# Fitting an antibody to a polar helix and an acidic loop

A protein surface made of glutamines, aspartates and exposed backbone is already well served by water. A binder has to replace the hydrogen bonds it displaces, accommodate the charges and make use of what nonpolar surface there is. This is the problem posed by a site on the phosphotransferase system IIA component from Vibrio, approached here with an antibody Fv. All structures and shifts in binding described below are computed by a model, not measured.

Target sequence: MVIQFKSGKIILTPHEVVVRLGDTNFATLQADADMITLMTNGANIMIANGSGSKWSIKLDDETQLQTIAQTLGCDVL

Starting antibody: VH: QVQLVQSGAEVKKPGASVKVSCKASGYNFANSNLHWVRQAPGQGLEWMGYIFPSLANTKYNEKFRGKATMTSDTSASTAYMELSSLRSDDTAVYYCARGEHGKYDFAYWGQGTTVTVSS VL: DIVMTQSPSTLSASVGDRVTITCKASQDINKYLAWYQQKPGKAPKLLISDATSLQSGVPSRFSGSGSGTEFTLTISSLQPDDFATYFCQQYDGFPSTFGQGTKLEIK

Folding the sequences together gives this model.
């Protein structure tokens, strides 16, 4: 599954997320699904907290967050 | 703590329908997948599908498409599964289940609802 | 659909024995395999996730190994409480599928 958002695109499988930033894919973020936490209630943030890397990305709206939650089966705070 | 509490046992005749409920607590019900799994007598486990309540989105095992209908009521933190056109081979225990952090390996199970279909 | 095949179907063993149950997948499922214990009249209990990760509160005599297509559940020293049916589950692809079960009987 691919989600287009203001900062680039999010590529989802049930087990992994890949974020490609910009229209030229100038940066790529990766995390396993079990490392993802989503924050709702106006924040709309995807947080990856892996053993080797930590990152966060702001999503455009809550629908994108809910789509990620459904696809990965990850926590929503 | 996460809890899944299901409705009681049902005895039905062939051709009837049944609606099983699963009341959830202790986690964000609206934004987590809730799964249904069945177990026929003396048999293994079969994954039936899931619902994502806030989007009302479902994913069905094709074996149960048209047989099972999954719905939810987010204000009641309750998921439902309706079985239509019941046959004797629909006799089973039906479980609702949830993974840790919403994962697909099921850490949390309801107690099961026995549905018996007999003529 | 990904077929999960367990062996043996029934296993008889004595308290203190080391027992091994095998689960084979019809295709590569990476690490996405879980093991469950089920006692009569009860819901399954998750023992191991991601092939090797022991769930909280599960005794350390339970361990999992394997990746790809072949996976093993081991009980290092069988206890009376361990007689049950054991299932594997793959969650790499949809539909998620379970093995047919292994009934562990205590002699």
């Amino acid at each position: 599954m691919v989600i287009q958002f203001k900062s680039g695109k999010i590529i989802l499988t049930p087990h992994e997320v890949v974020v490609r930033l910009g229209d030229t894919n100038f940066a790529t973020l990766q995390a396993d699904a079990d490392m993802i936490t989503l924050m709702t209630n106006g924040a709309n943030i995807m947080i990856a907290n892996g053993s080797g890397s930590k990152w966060s990305i702001k999503l455009d709206d809550e629908t994108q967050l809910q789509t990620i939650a459904q696809t990965l089966g990850c926590d929503v705070l | 703590q996460v809890q899944l509490v299901q409705s009681g046992a049902e005895v039905k005749k062939p051709g009837a329908s049944v609606k099983v409920s699963c009341k959830a607590s202790g986690y964000n019900f609206a934004n987590s997948n809730l799964h249904w799994v069945r177990q026929a007598p003396g048999q293994g486990l079969e994954w039936m599908g899931y619902i994502f309540p806030s989007l009302a989105n479902t994913k069905y095992n094709e074996k149960f498409r048209g047989k099972a209908t999954m719905t939810s009521d987010t204000s009641a933190s309750t998921a439902y599964m309706e079985l239509s056109s019941l046959r004797s081979d629909d006799t089973a225990v039906y479980y609702c289940a949830r993974g840790e952090h919403g994962k697909y390996d099921f850490a949390y199970w309801g107690q099961g609802t026995t549905v018996t279909v007999s003529s | 659909d990904i077929v999960m095949t367990q062996s043996p179907s029934t296993l008889s063993a004595s308290v203190g024995d080391r027992v091994t149950i095998t689960c084979k997948a019809s295709q590569d499922i990476n690490k996405y395999l879980a093991w469950y214990q089920q006692k009569p009249g009860k819901a399954p209990k998750l023992l191991i996730s991601d092939a090797t990760s022991l769930q909280s509160g599960v005794p350390s005599r339970f361990s999992g190994s394997g990746s790809g297509t072949e996976f093993t559940l081991t009980i290092s020293s069988l206890q009376p409480d361990d007689f049950a049916t054991y299932f594997c589950q793959q969650y790499d692809g949809f539909p998620s599928t379970f093995g047919q079960g292994t009934k562990l009987e205590i002699k």

Numbering is sequential along each chain, not by an antibody scheme. The heavy-chain CDR-H1 and CDR-H2 loops meet a target helix bearing Q66, A69 and Q70, while CDR-H3 reaches the following loop at G73 and D75. The light chain lies near target H15 and D34. Each candidate is built from and compared with the reference, the best design so far.

## Heavy-chain Y to R at position 104, light-chain F to E at position 94

Heavy-chain Y104 hydrogen-bonds to the backbone of target Q70 and T71 and rests against L72. Light-chain F94 grazes target P14.

The candidate is a better predicted binder, and both changes carry forward. R104 keeps the T71 bond and lies against P14, while E94 has no stable contact. Arginine may suit the exposed carbonyls at the helix end, but neither change can be credited alone.

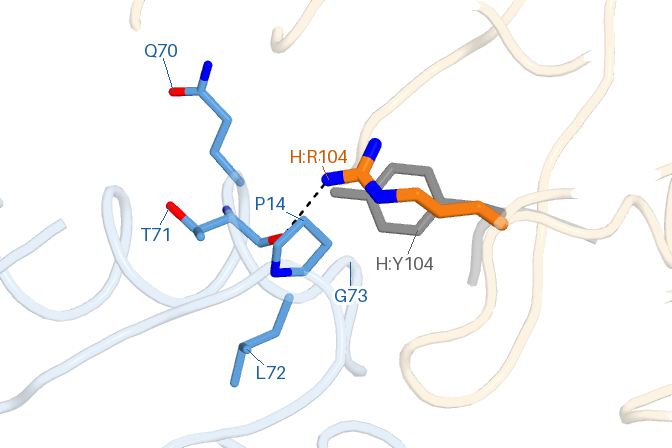
Heavy-chain Y to R at position 104 near target P14, Q70 and T71, with the old side chain gray, the new one orange and target residues blue. Each close-up shows one of several predicted models, with close polar atoms joined by dashes; the text follows the consensus of the predictions, so the two can differ.

## Heavy-chain H to N at position 101

H101, in CDR-H3, hydrogen-bonds to target D75. Asparagine gives a better predicted binder, which becomes the reference. N101 only brushes target A33, D34 and G73 through D75, so the contacts do not explain the gain.

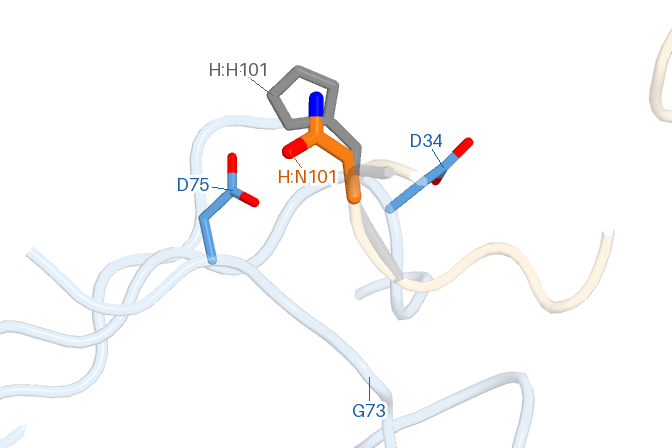
Heavy-chain H to N at position 101, beside target D34, G73 and D75.

## Heavy-chain L to R at position 55

L55, in CDR-H2, leans on target Q66. With arginine, the antibody is a far poorer predicted binder and cannot be placed reliably on the target. A long, charged side chain may be a poor substitute for leucine's compact packing.

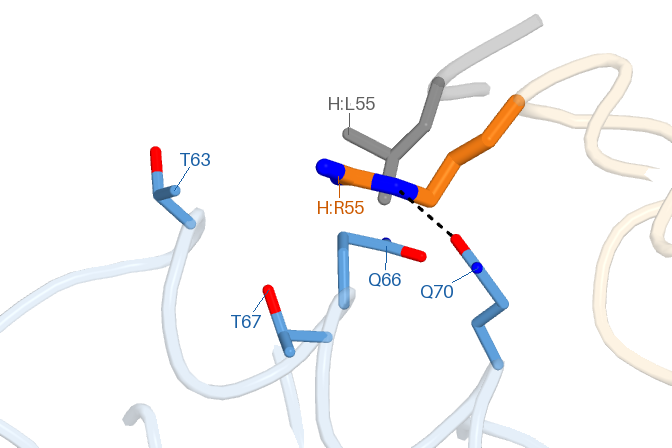
Heavy-chain L to R at position 55, near target Q66 and Q70.

## Heavy-chain S to K at position 54, N to L at position 57, G to S at position 102

S54 skims target Q66, N57 hydrogen-bonds to Q70, and G102 pairs its backbone with that of target G73.

This candidate is a much poorer predicted binder, with no trustworthy modelled complex. Leucine cannot make asparagine's side-chain bond, and serine may disturb the loop at G102, though the three effects cannot be separated.

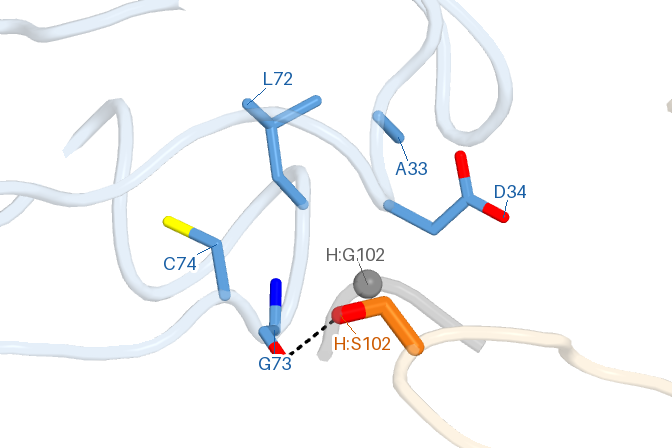
Heavy-chain G to S at position 102, near target D34 and G73.

## Heavy-chain N to V at position 28, G to Y at position 102, R to Y at position 104

N28 sits against target V76, G102 bonds to the G73 backbone, and R104 contacts target P14 and T71.

The result is a far poorer predicted binder whose placement is uncertain. Tyrosine is the starting residue at 104, so suspicion falls more on the ring replacing glycine, without clearing the other changes.

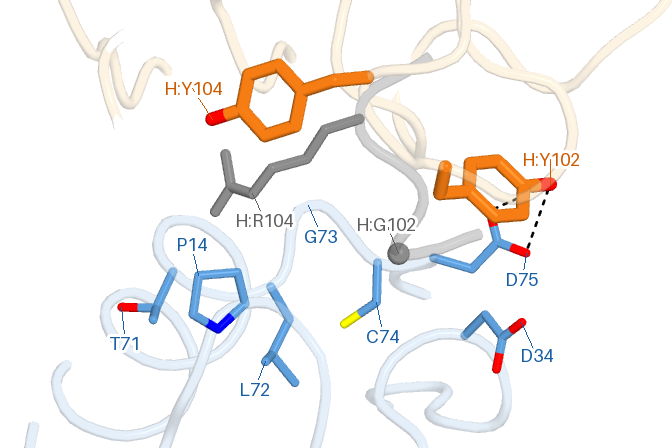
Heavy-chain G to Y at position 102 and R to Y at position 104, near target P14, T71 and G73.

## Heavy-chain F to Y at position 52

F52 lies across Q66, A69 and Q70 on the target helix. Adding a hydroxyl makes a much poorer predicted binder in this background. No dependable structure emerges to show why.

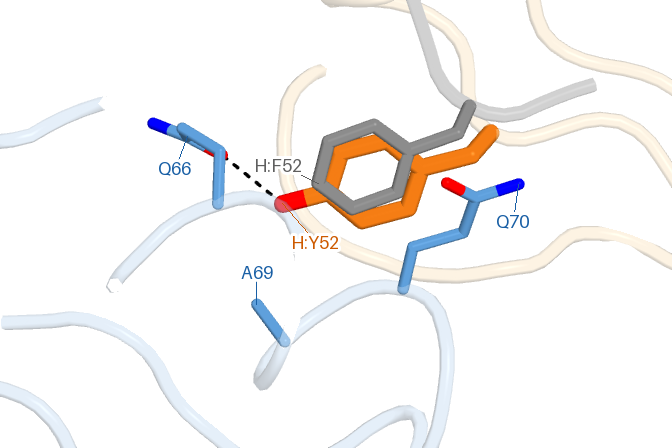
Heavy-chain F to Y at position 52, against target Q66, A69 and Q70.

## Heavy-chain Y to K at position 50

Y50 makes only glancing contact with target Q70. The lysine candidate is a far poorer predicted binder, and its binding geometry is unresolved. The ring may support neighbouring antibody loops, a role that target contacts would not reveal.

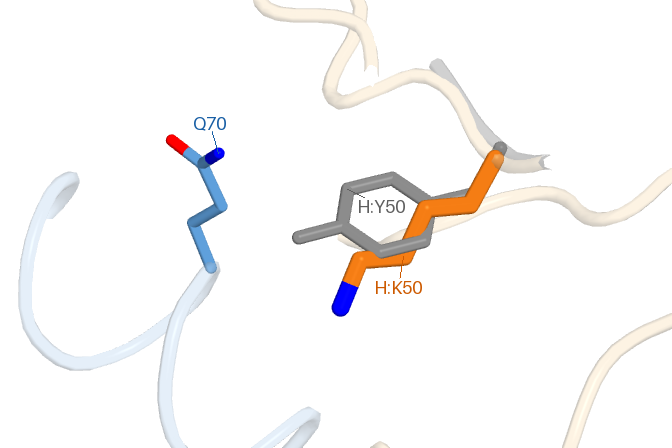
Heavy-chain Y to K at position 50, overlaid on the reference pose near target Q70.

## Heavy-chain N to Q at position 31, F to S at position 52, N to E at position 101

N31 hydrogen-bonds to target Q66 and touches V76, F52 covers the helix, and N101 lies lightly against target D34 and D75.

Together the changes yield a much poorer predicted binder with no reliable placement. Plausibly, serine gives up the ring's packing while glutamate brings negative charge toward two aspartates.

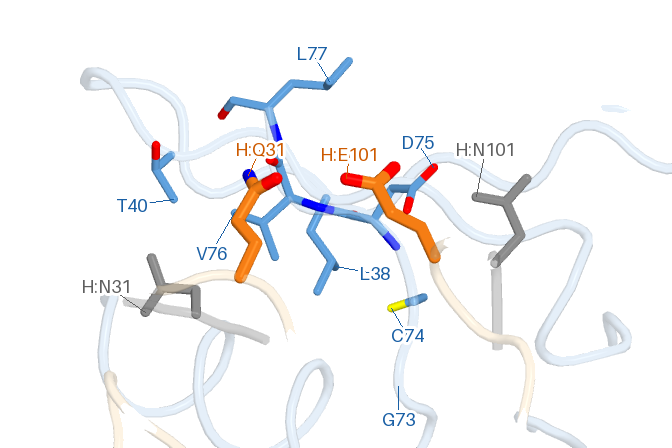
Heavy-chain N to E at position 101 and N to Q at position 31, overlaid on the reference pose near target D75 and V76.

## Heavy-chain S to Q at position 54, light-chain D to M at position 50

Heavy-chain S54 just reaches target Q66, and light-chain D50 sits near the like-charged target D34.

The pair makes a far poorer predicted binder. Q54 rests on Q66, M50 removes the charge conflict, and hydrogen bonds to target D75 appear. However, heavy-chain G102 loses its backbone bond, and N28 and R104 lose their packing. These distant losses may outweigh the local gains.

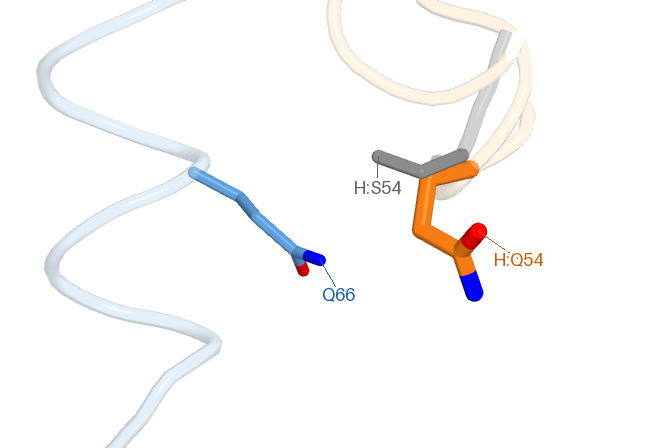
Heavy-chain S to Q at position 54, beside target Q66.

## Heavy-chain E to A at position 100

E100, in CDR-H3, has no lasting contact with the target. Alanine produces a better predicted binder and is kept.

A100 only grazes target G73, but heavy-chain N101 gains a bond to the D75 backbone and light-chain D92 gains one to target H15. Heavy-chain R104 loses its T71 bond. Removing a negative charge near an acidic surface may help the loop settle.

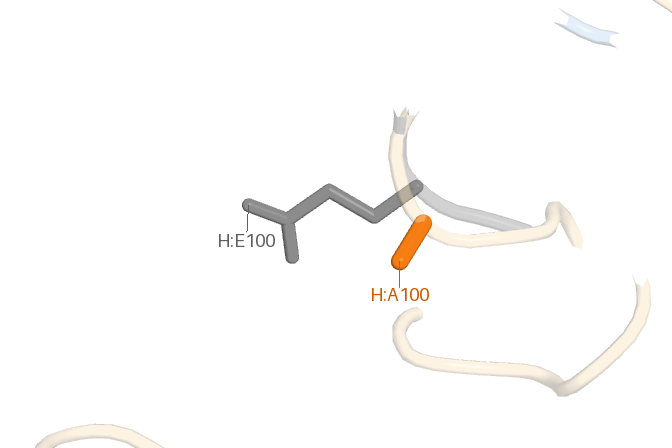
Heavy-chain E to A at position 100, with no target residue close enough to draw.

## Heavy-chain N to V at position 31, A to N at position 100

In the new reference, N31 rests on target V76 and A100 brushes G73. This candidate is a much poorer predicted binder.

V31 contacts both Q66 and V76, and N100 still brushes G73. Heavy-chain N28 loses its V76 packing and light-chain D92 its H15 bond, which may contribute to the decline.

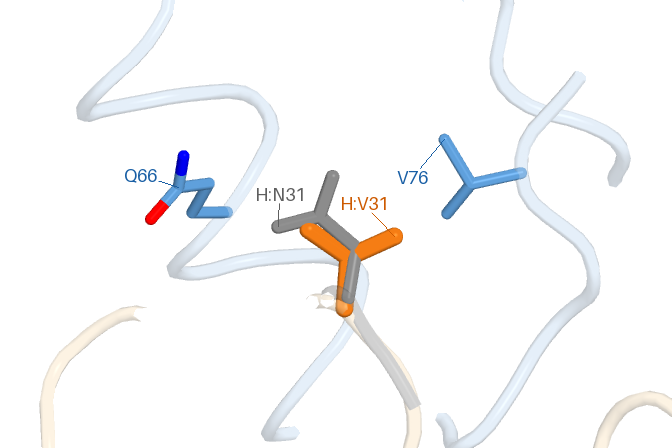
Heavy-chain N to V at position 31, near target Q66 and V76.

## Heavy-chain N to F at position 28, L to N at position 55

N28 and L55 press against target V76 and Q66, respectively. Replacing both leaves a far poorer predicted binder. F28 merely skims target V76 and L77, and N55 skims Q70, so looser packing at both positions is a likely cause.

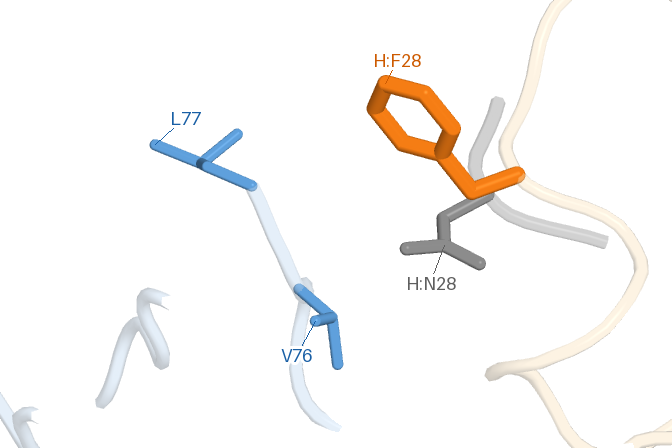
Heavy-chain N to F at position 28, near target V76 and L77.

## Heavy-chain L to S at position 55 and N to Y at position 101, light-chain Y to T at position 91

Heavy-chain L55 contacts target Q66, and N101 now bonds to the backbone of target D34 and D75. Light-chain Y91 grazes target H15.

A poorer predicted binder results. Y101 lies against both aspartates without those bonds, S55 only brushes Q70, and T91 still grazes H15. The lost bonds and leucine packing may both matter.

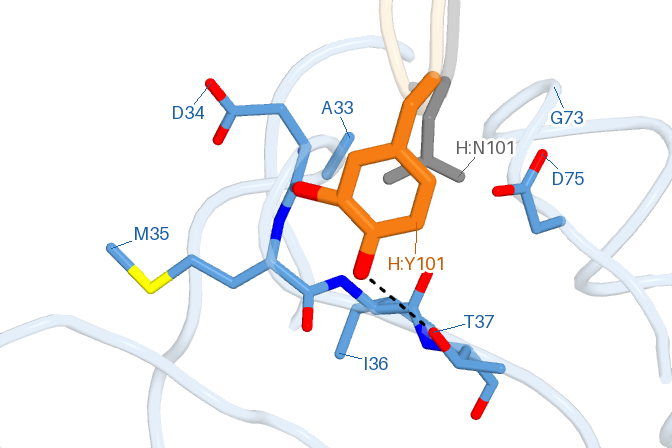
Heavy-chain N to Y at position 101, near target D34 and D75.

## Heavy-chain G to R at position 102, light-chain Y to H at position 32

Heavy-chain G102 bonds to the backbone of target G73, while light-chain Y32 rests on target H15.

The candidate is a much poorer predicted binder. H32 keeps the H15 contact, and R102 forms a salt bridge with target D75 and hydrogen bonds to D34, I36 and T37. Yet the G73 bond disappears, as do contacts from heavy-chain N28, S54 and N101. Glycine may permit a close backbone fit that new side-chain contacts cannot repay.

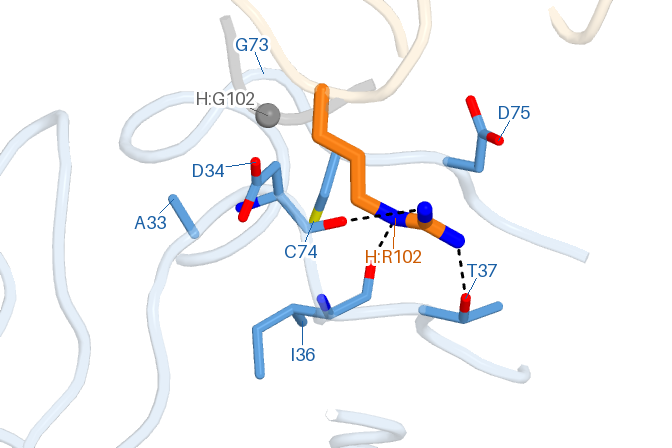
Heavy-chain G to R at position 102, among target D34, I36, T37 and D75.

## Heavy-chain F to Y at position 52, with A100 present

F52 still spans target Q66, A69 and Q70. On this reference, tyrosine gives a far poorer predicted binder.

Y52 keeps the packing and hydrogen-bonds to Q66, but heavy-chain N28 loses its V76 packing and light-chain D92 its H15 bond. Accommodating the hydroxyl may shift the wider interface.

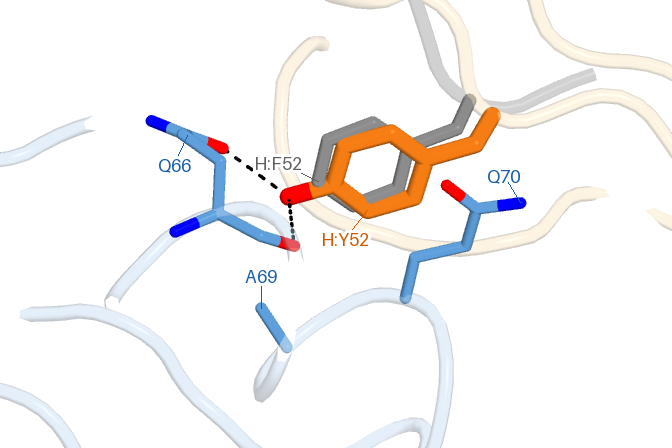
Heavy-chain F to Y at position 52, beside target Q66, A69 and Q70.

## Heavy-chain R to M at position 98

R98 forms a salt bridge with target D75. Methionine makes the antibody a much poorer predicted binder. M98 finds no stable contact, and heavy-chain N101 and S54 lose their hydrogen bonds to the target. The charge pair probably helps position CDR-H3 as well as attracting the target.

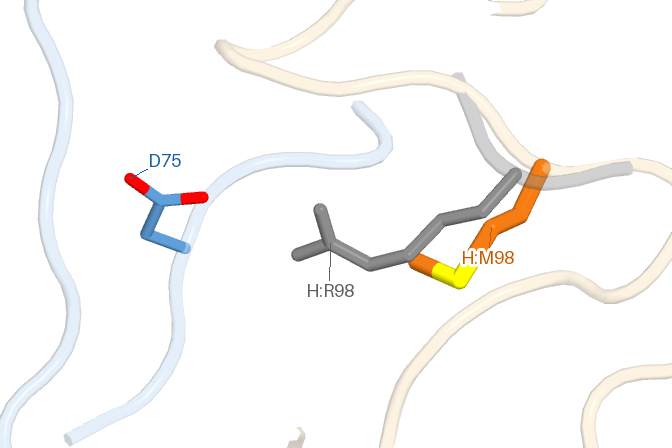
Heavy-chain R to M at position 98, near target D75.

## Heavy-chain A to Y at position 100, light-chain D to E at position 92

Heavy-chain A100 skims target G73, and light-chain D92 hydrogen-bonds to target H15. The combination is a poorer predicted binder.

E92 bonds to H15 through its backbone, Y100 hardly reaches target D75, and heavy-chain N101 loses its hold on D75. A bulky neighbour may displace N101.

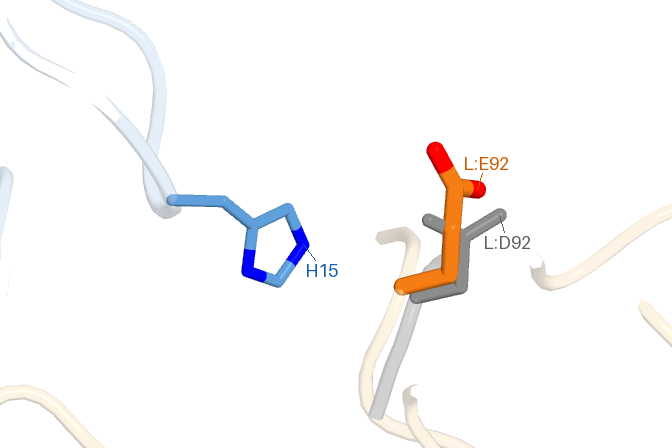
Light-chain D to E at position 92, beside target H15.

## Heavy-chain N to F at position 31, F to Y at position 52, D to S at position 105

N31 touches target V76, F52 covers the helix, and D105 has no steady partner on the target.

This candidate is a better predicted binder, and all three changes are kept. F31 nestles against target E62, L65, Q66 and V76, Y52 adds a bond to Q66, and S105 makes no stable contact. Heavy-chain R104 regains its T71 bond, while light-chain D92 loses its H15 bond.

Since Y52 alone fares badly twice, its companions probably offset or alter its effect. F31 offers broader packing and S105 removes a negative charge, but neither is tested alone.

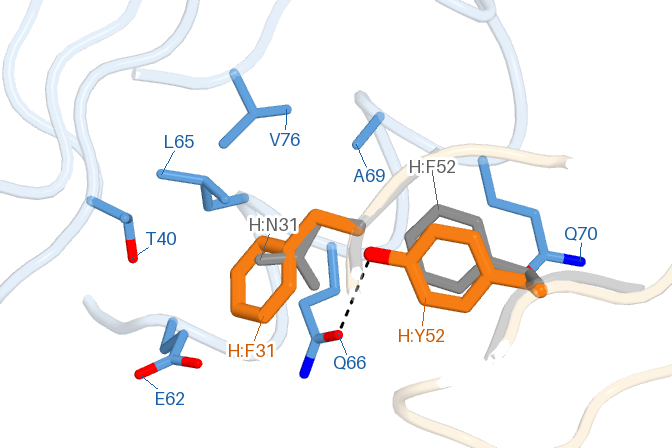
Heavy-chain N to F at position 31 and F to Y at position 52, near target E62, L65, Q66, Q70 and V76.

## What this target wants from a binder

That last candidate is the best overall and a far better predicted binder than the start. It carries heavy-chain F31, Y52, A100, N101, R104 and S105, plus light-chain E94.

Final antibody: VH: QVQLVQSGAEVKKPGASVKVSCKASGYNFAFSNLHWVRQAPGQGLEWMGYIYPSLANTKYNEKFRGKATMTSDTSASTAYMELSSLRSDDTAVYYCARGANGKRSFAYWGQGTTVTVSS VL: DIVMTQSPSTLSASVGDRVTITCKASQDINKYLAWYQQKPGKAPKLLISDATSLQSGVPSRFSGSGSGTEFTLTISSLQPDDFATYFCQQYDGEPSTFGQGTKLEIK

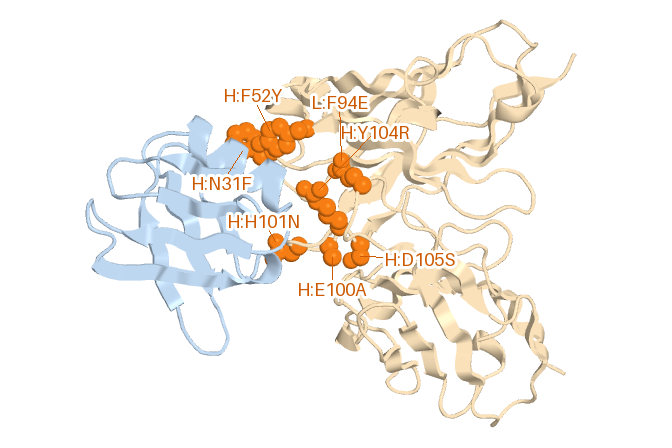
The final complex, with the target pale blue, the binder pale orange and side chains that differ from the start as orange spheres.

Along the target helix, the predictions favor packing bordered by hydrogen bonds. The heavy chain supplies an aromatic ring at 52, leucine at 55 and, in the final combination, phenylalanine at 31. Its small polar N33, S54 and N57 bond to target Q66 or Q70, and N28 rests on target V76.

At the acidic loop, they favor heavy-chain arginine at 98 for target D75, alanine at 100, and asparagine at 101 and glycine at 102 for backbone bonds. Heavy-chain K103 pairs with target D34, heavy-chain R104 reaches the T71 backbone, and light-chain Y32 covers target H15.

The predictions argue against removing the R98 salt bridge, replacing heavy-chain Y50 or L55 with the basic residues tried, or introducing Y52 alone. Acidic residues in CDR-H3 and side chains at 102 also look unfavorable, though that evidence comes mostly from combined changes. A new contact is best judged together with what it displaces elsewhere.